# Reshaping a minibinder against a peptidase C39-like protein

The starting design was a 64-residue minibinder with a short strand and three helices, set against a peptidase C39-like domain-containing protein from Sedimentibacter.

Target sequence: MGYKSINISLDVKQYYQNEDDWKDLVLKTGQETSTIGTSGCALTCGAMLEKIPPNTLYNDYNMKDLYCDWSKLPKYNISHEGVSDAEDAAFKLFLHVVLNKKPIILFGDDGKGKPLSTHFVIVRGFQGKVAVDPDGNYFPADSSLVPFKVYDPSTVNGYGNAKNADDFNDRFSIKSFRVPTKK

Starting binder: MDEPFTPEDMERPKDQMARFLSKQVNGGDDRLRDYIRRKYGGKPISDLSLLELLDVFFFYARIR

Predicted structure:
């Protein structure tokens, strides 16, 4: 039994919610300040998963809702999985990302805003140490979120630019996953 | 394998795994509880070896 360094990259594409091609598209009629750029982190994570640009999902798949309608995604069904704390999140991400090679969309909130500030990022891989059992199976070396690499749809200082799930958890306590299954 | 486990390395993964699995059982995961009862006679998770904990963990991974 021992440790091994591994590097897993998952099949998702980086997009940013504030790109000029889509940042000004409105996500709710009558709420013109609520655009892909300002409020489209969930839609942009769906785009990264699907490898379909946010403006294509918006225009061709009618994904125009302030609260992202995951049922409109063309290739994936999305289920909800709760997490109770950071250690719970790390172990469950290990199962999805390392064992099952599955990308995971993280949801979190800041626990204090009125209303709460919320955000989404997508876990795109794992880079770090794993433990190895006598049969060669991988299990968590620790409870760290640092090895779980993300794409953050936001570049806003102090809000976005998370590089890994630990960066994300520092600002938005992880509350749940959006778990994709291919249709 | 980059680094073999020292004897001291065994206790941290065991404790973390036991805590994680206990949390799932105490949170109402009946499938996991039933597996432990069936396979290990209802032995408390704190009494399982690391290899027994790993068996339970990989079962948990399969049923998700």
């Amino acid at each position: 039994m021992g440790y091994k360094s591994i590097n897993i990259s998952l099949d998702v594409k980086q997009y940013y919610q504030n790109e000029d091609d889509w940042k000004d598209l409105v996500l709710k009629t009558g709420q013109e300040t609520s655009t892909i750029g300002t409020s489209g982190c969930a839609l942009t994570c769906g785009a990264m998963l699907e490898k379909i640009p946010p403006n294509t999902l918006y225009n061709d798949y009618n994904m125009k809702d302030l609260y992202c309608d995951w049922s409109k995604l063309p290739k994936y069904n999305i289920s909800h999985e709760g997490v109770s704390d950071a250690e719970d999140a790390a172990f469950k991400l290990f199962l999805h990302v390392v064992l099952n090679k599955k990308p995971i969309i993280l949801f979190g909130d800041d626990g204090k805003g009125k209303p709460l500030s919320t955000h989404f990022v997508i876990v795109r891989g794992f880079q770090g140490k794993v433990a190895v059992d006598p049969d060669g199976n991988y299990f968590p070396a620790d409870s760290s979120l640092v090895p779980f690499k993300v794409y953050d749809p936001s570049t806003v200082n102090g809000y976005g630019n998370a590089k890994n799930a630990d960066d994300f958890n520092d600002r938005f306590s992880i509350k749940s996953f959006r778990v994709p299954t291919k249709k | 394998m980059d680094e073999p486990f020292t004897p001291e390395d065994m206790e941290r993964p065991k404790d973390q795994m036991a805590r994680f699995l206990s949390k799932q059982v105490n949170g109402g995961d009946d499938r996991l509880r039933d597996y432990i009862r069936r396979k290990y006679g209802g032995k408390p998770i704190s009494d399982l070896s690391l290899l027994e904990l790993l068996d339970v963990f990989f079962f948990y991974a399969r049923i998700r």

The binder's strand paired with the backbone of target Tyr3, and binder Phe5 lay against the target's N-terminus and Phe139. The first helix ran past target Phe91 to an acidic patch, while the third covered target Leu95, Leu99 and Phe139. All structures and effects came from comparing computed models, not from measurement.

## 1. L54V/Q64 substitution: L54V/R64Q

Following L54V/R64Q, predicted binding was enhanced. In the binder's third helix, the smaller Val54 preserved leucine's contact with target Phe139. At the C-terminus, Gln64 exchanged arginine's salt bridge to target Glu81 for packing against Leu95. Either change could have been responsible, and both were carried forward.

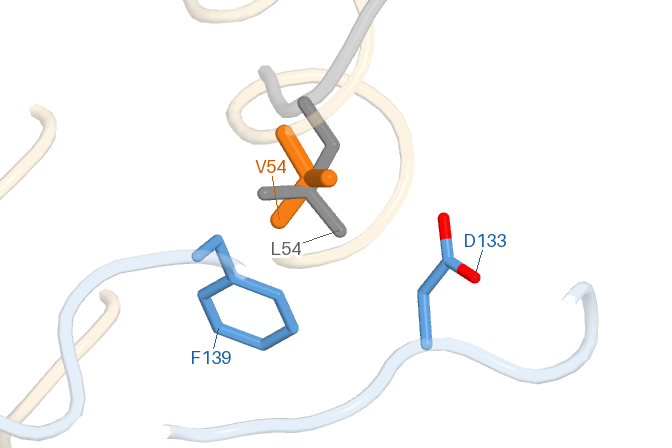
L54V beside target Asp133 and Phe139, with the old side chain gray, the new one orange and target residues blue. Only one of the repeated predictions is pictured each time, with dashes for its possible hydrogen bonds; the text follows the consensus of the predictions, so the two can differ.

## 2. F5M/R12K/F20M

Adding F5M/R12K/F20M was expected to make binding far weaker. Binder Phe5 had nestled against the target's N-terminus, Arg12 had hydrogen-bonded to target Tyr3, and Phe20 had covered target Phe91. The mutant could not be placed reliably, leaving the cause unresolved, and was discarded.

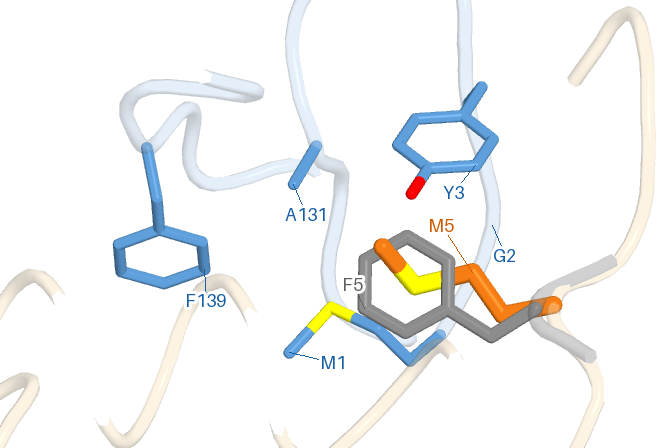
F5M with target Met1, Gly2, Tyr3, Ala131 and Phe139.

## 3. M1E/R12K

The net result of M1E/R12K was poorer predicted binding. The binder's first residue lost its packing against target Met1 and Gly2, and Lys12 failed to reproduce arginine's hydrogen bond to target Tyr3. A restored salt bridge from binder Glu3 to target Lys129 apparently could not compensate.

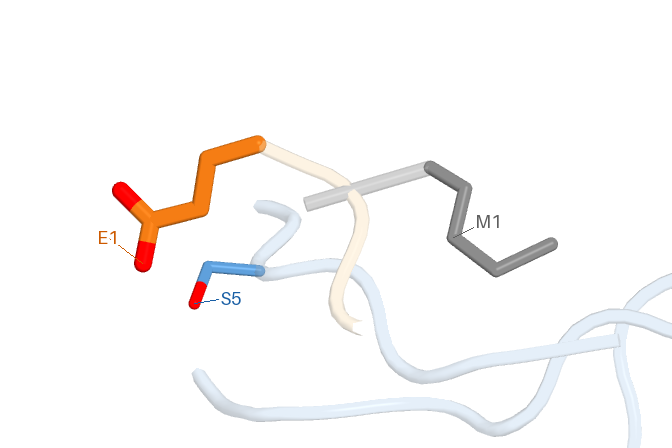
M1E near target Ser5, with the old binder superimposed on the new pose.

## 4. E3L/F5L

Following E3L/F5L, modelled binding was greatly reduced. Binder Leu3 kept the backbone pairing with target Tyr3 but no longer packed against it. Leu5 lost the backbone bond to target Met1 and contact with Ala131 and Phe139, suggesting a loosened N-terminal anchor.

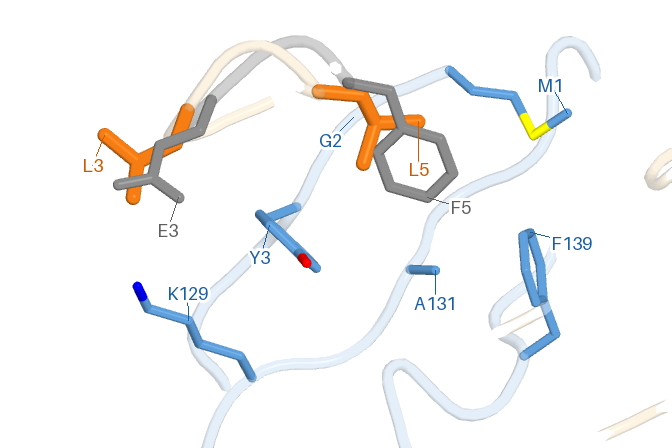
F5L and E3L with target Met1, Tyr3, Lys129 and Phe139.

## 5. P13H/R33I

Adding P13H/R33I was predicted to tighten binding. In the binder's first helix, Pro13 had only grazed the target, whereas His13 hydrogen-bonded to target Tyr3 and packed against Tyr3, Phe139 and Ala141. Binder position 33 made no lasting contact before or after, so the polar ring was the likelier contributor, though it was not tested alone. Both changes were kept.

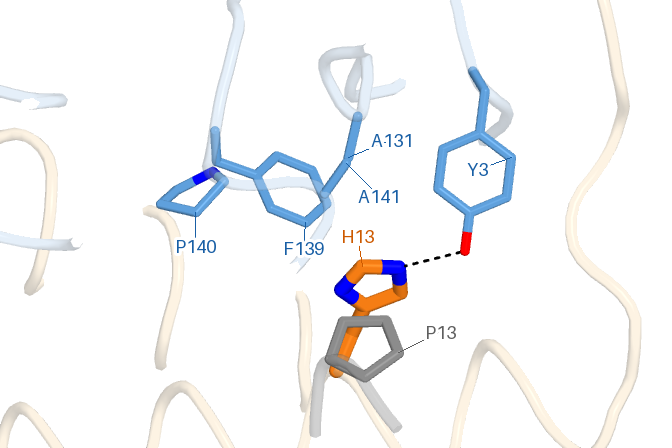
P13H with target Tyr3, Phe139, Pro140 and Ala141.

## 6. E3R/F5A/K23G

For E3R/F5A/K23G, the prediction was much poorer binding. Binder Arg3 put a positive charge beside target Lys129, where glutamate had formed a salt bridge. Ala5 reached only target Met1, and Gly23 gave up lysine's salt bridges to target Asp85 and Glu87. Any of these could have contributed.

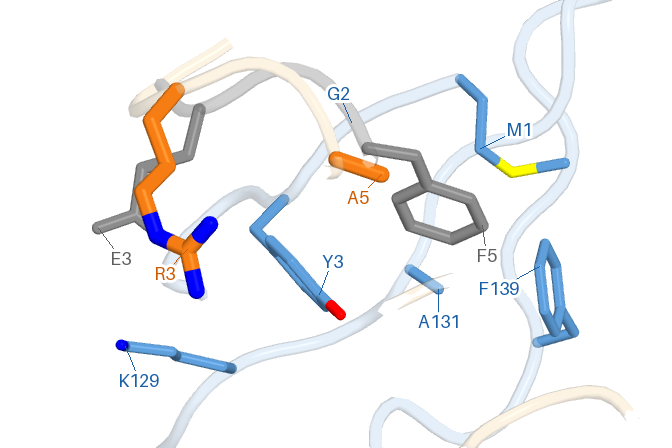
F5A and E3R with target Met1, Tyr3, Lys129 and Phe139.

## 7. F5N/F58L

Following F5N/F58L, computed binding was essentially unaltered. Binder Asn5 lost target Ala131, Phe139 and the backbone bond to Met1, while Leu58, in the third helix, lost target Tyr138. The contacts did not explain why this was tolerated. Neither change was kept.

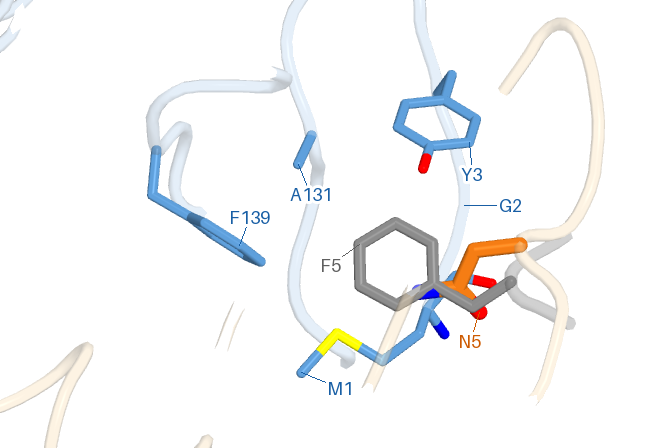
F5N with target Met1, Gly2, Tyr3, Ala131 and Phe139.

## 8. F5Y/R12Y/L50I

Adding F5Y/R12Y/L50I was expected to weaken binding sharply. Binder Tyr5 retained phenylalanine's contacts, but Tyr12 traded hydrogen bonds to target Tyr3 and the Ala141 backbone for packing against Asp142. Ile50 only brushed target Met1, which leucine had packed against. The cost therefore seemed likelier to lie at binder positions 12 or 50.

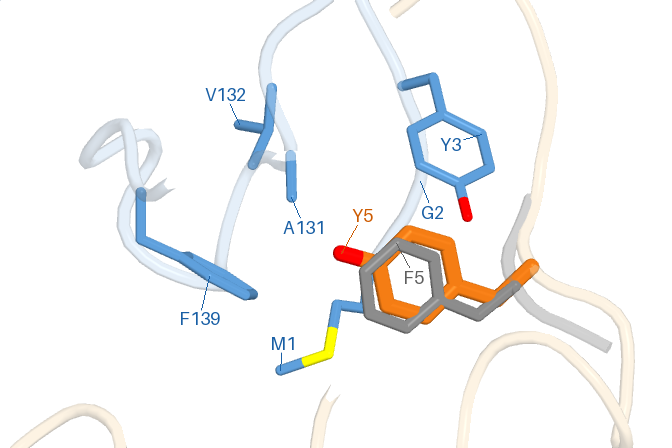
F5Y with target Met1, Tyr3, Ala131, Val132 and Phe139.

## 9. E3K/M17K/F58M

On balance, E3K/M17K/F58M gave poorer predicted binding. Charge reversal at binder position 3 removed the salt bridge to target Lys129. Lys17 left target Phe91 and bonded to the Pro140 backbone, perhaps at the price of placing a charge on a nonpolar surface. Met58 lost target Tyr138.

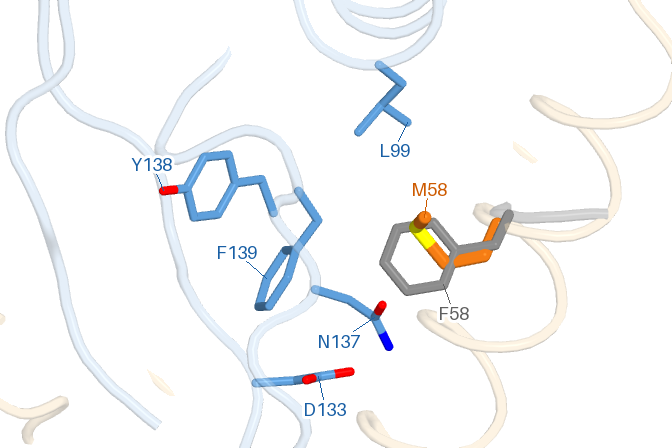
F58M with target Leu99, Asn137 and Tyr138.

## 10. F5M/Q64Y

Following F5M/Q64Y, predicted binding stayed about the same. Binder Met5 reproduced phenylalanine's contacts, as a flexible hydrophobic side chain often can. Tyr64 added a hydrogen bond to target Glu81 and packing against Lys92, while binder Phe58 lost target Leu99. The best design so far remained mutant 5.

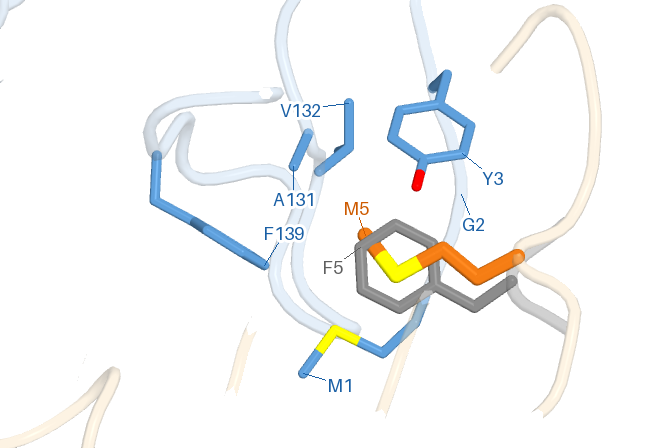
F5M with target Met1, Tyr3, Ala131, Val132 and Phe139.

## 11. F20Q/V54Y

Adding F20Q/V54Y was predicted to make binding far weaker. Binder Gln20 kept target Phe91 and bonded to Ser143, but lost Asp88 and Lys92. The bulky Tyr54 reached target Met1 and Asp133, while binder Phe5 lost target Phe139. Both crowding and the missing ring at position 20 were plausible causes.

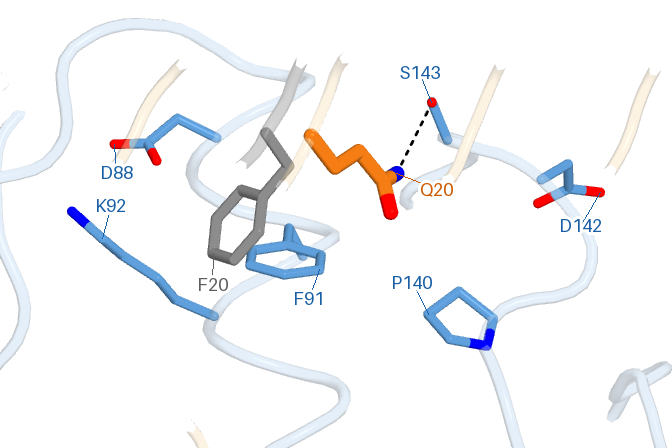
F20Q with target Asp88, Phe91, Lys92 and Ser143.

## 12. Q16S/F20Y

The computed outcome of Q16S/F20Y was poorer binding. Binder position 16 remained at the fringe of the interface, but Tyr20 held only target Phe91, and binder Gln24 lost its hydrogen bond to target Asp88. The added hydroxyl may have fitted badly against this target helix.

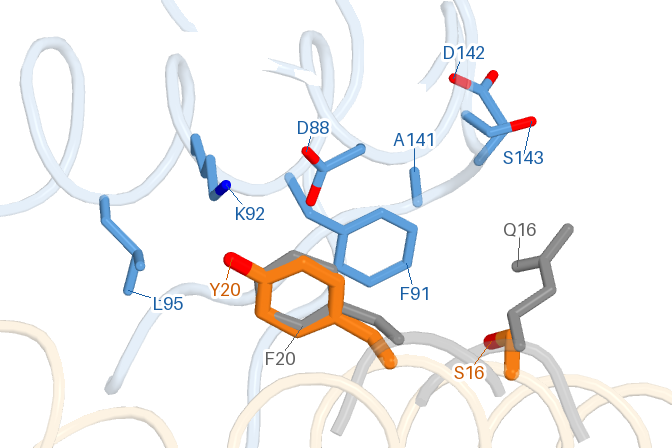
F20Y and Q16S with target Asp88, Phe91, Lys92 and Asp142.

## 13. M1V/Q16E/F58M

Following M1V/Q16E/F58M, modelled binding was enhanced. Binder Val1 exchanged target Met1 for Val132, Glu16 stayed peripheral, and Met58 kept target Leu99 and Asn137 but not Tyr138. Elsewhere, binder Met10, Phe20 and Leu50 gained packing against target Met1, Leu95 and Phe139, respectively, suggesting a better overall fit. No single change could be credited, and all were carried forward.

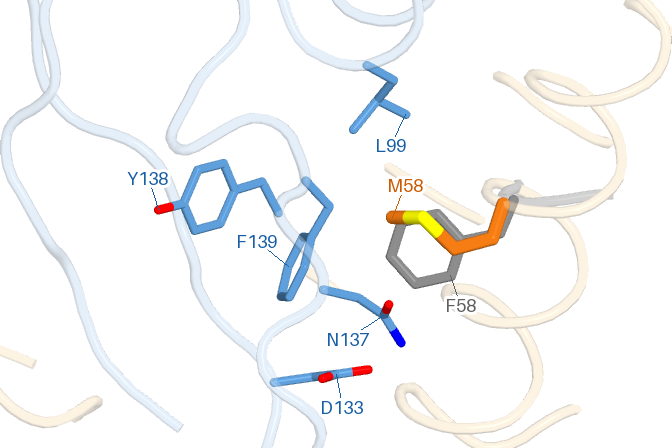
F58M with target Leu99, Asn137, Tyr138 and Phe139.

## 14. M10Y/M17F

Adding M10Y/M17F was expected to weaken binding. Both new rings in the first helix kept the methionines' partners, but binder Phe20 lost target Leu95, and binder Leu50 and Phe57 lost target Phe139. The stiffer, larger side chains may have held their neighbours away from the surface.

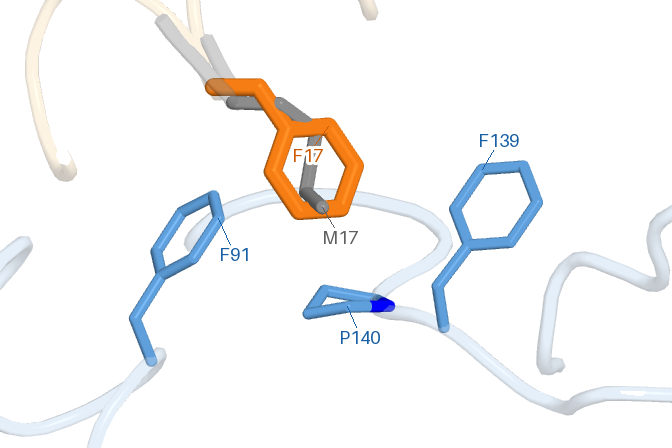
M17F with target Phe91, Phe139 and Pro140.

## 15. E3N/R19Q/F57N

For E3N/R19Q/F57N, the result was far poorer predicted binding. Binder Glu3 had lain against target Tyr3, Arg19 had formed a salt bridge with target Glu87, and Phe57 had filled a hydrophobic patch around target Leu95 and Phe139. Asparagine probably suited that patch poorly, but the model gave no trustworthy placement from which to judge.

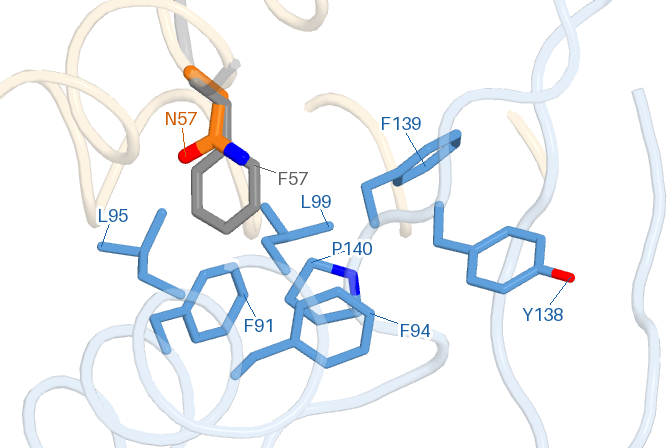
F57N with target Phe94, Leu95, Leu99 and Phe139, the mutant superimposed on the earlier design's pose.

## 16. D2E/M58N

Following D2E/M58N, predicted binding was little changed. Binder Glu2 preserved the strand pairing and added contacts with target Lys4 and the Ser5 backbone, while Asn58 lost target Leu99. These effects may have cancelled, or both may have been small. Neither change was kept.

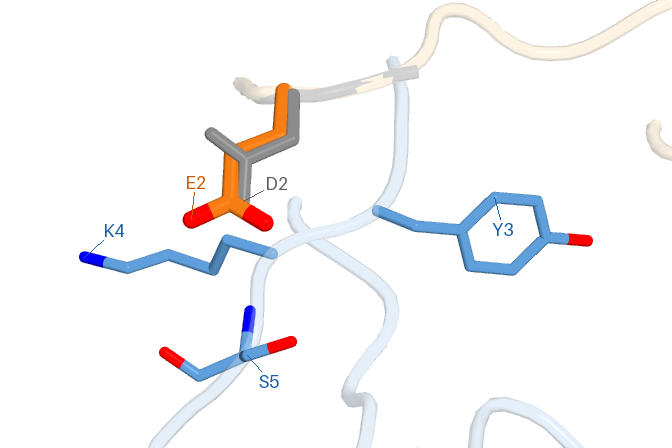
D2E with target Tyr3, Lys4 and Ser5.

## What the target wants from a binder

The best design overall was mutant 13, which carried M1V/P13H/Q16E/R33I/L54V/F58M/R64Q and was predicted to bind far better than the start, with a confidently modelled interface.

Final binder: VDEPFTPEDMERHKDEMARFLSKQVNGGDDRLIDYIRRKYGGKPISDLSLLELVDVFMFYARIQ

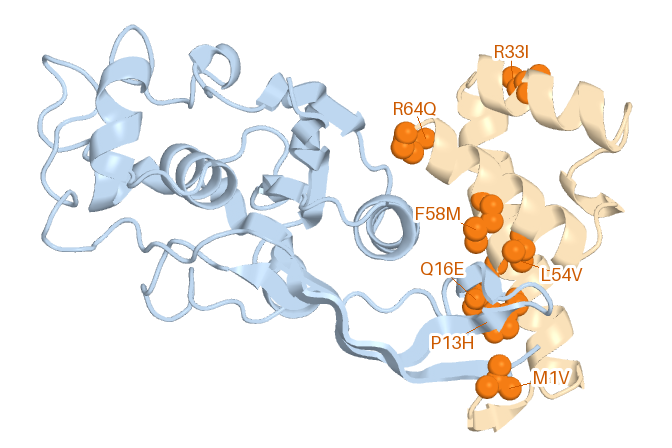
The final complex, with the target pale blue, the binder pale orange and side chains that differ from the start as orange spheres.

Because changes always came in groups, preferences at single positions remained inferences. Around target Tyr3, the predictions favored a paired binder strand bearing Glu3, supported by hydrogen bonds from Arg12 and His13. Phenylalanine or methionine filled binder position 5, although one mutant tolerated asparagine.

On the target's nonpolar surface around Phe91, Leu95 and Phe139, they favored the binder's aromatic Phe20 and Phe57, flexible Met17 and compact Val54. Positive binder residues at 19 and 23 complemented target Asp85 and Glu87, while binder positions 58 and 64 were more permissive.

The predictions argued against mutants that put a positive charge beside target Lys129, replaced binder Arg12, made binder positions 17, 20 or 57 more polar, or introduced rings at 10, 17 or 54.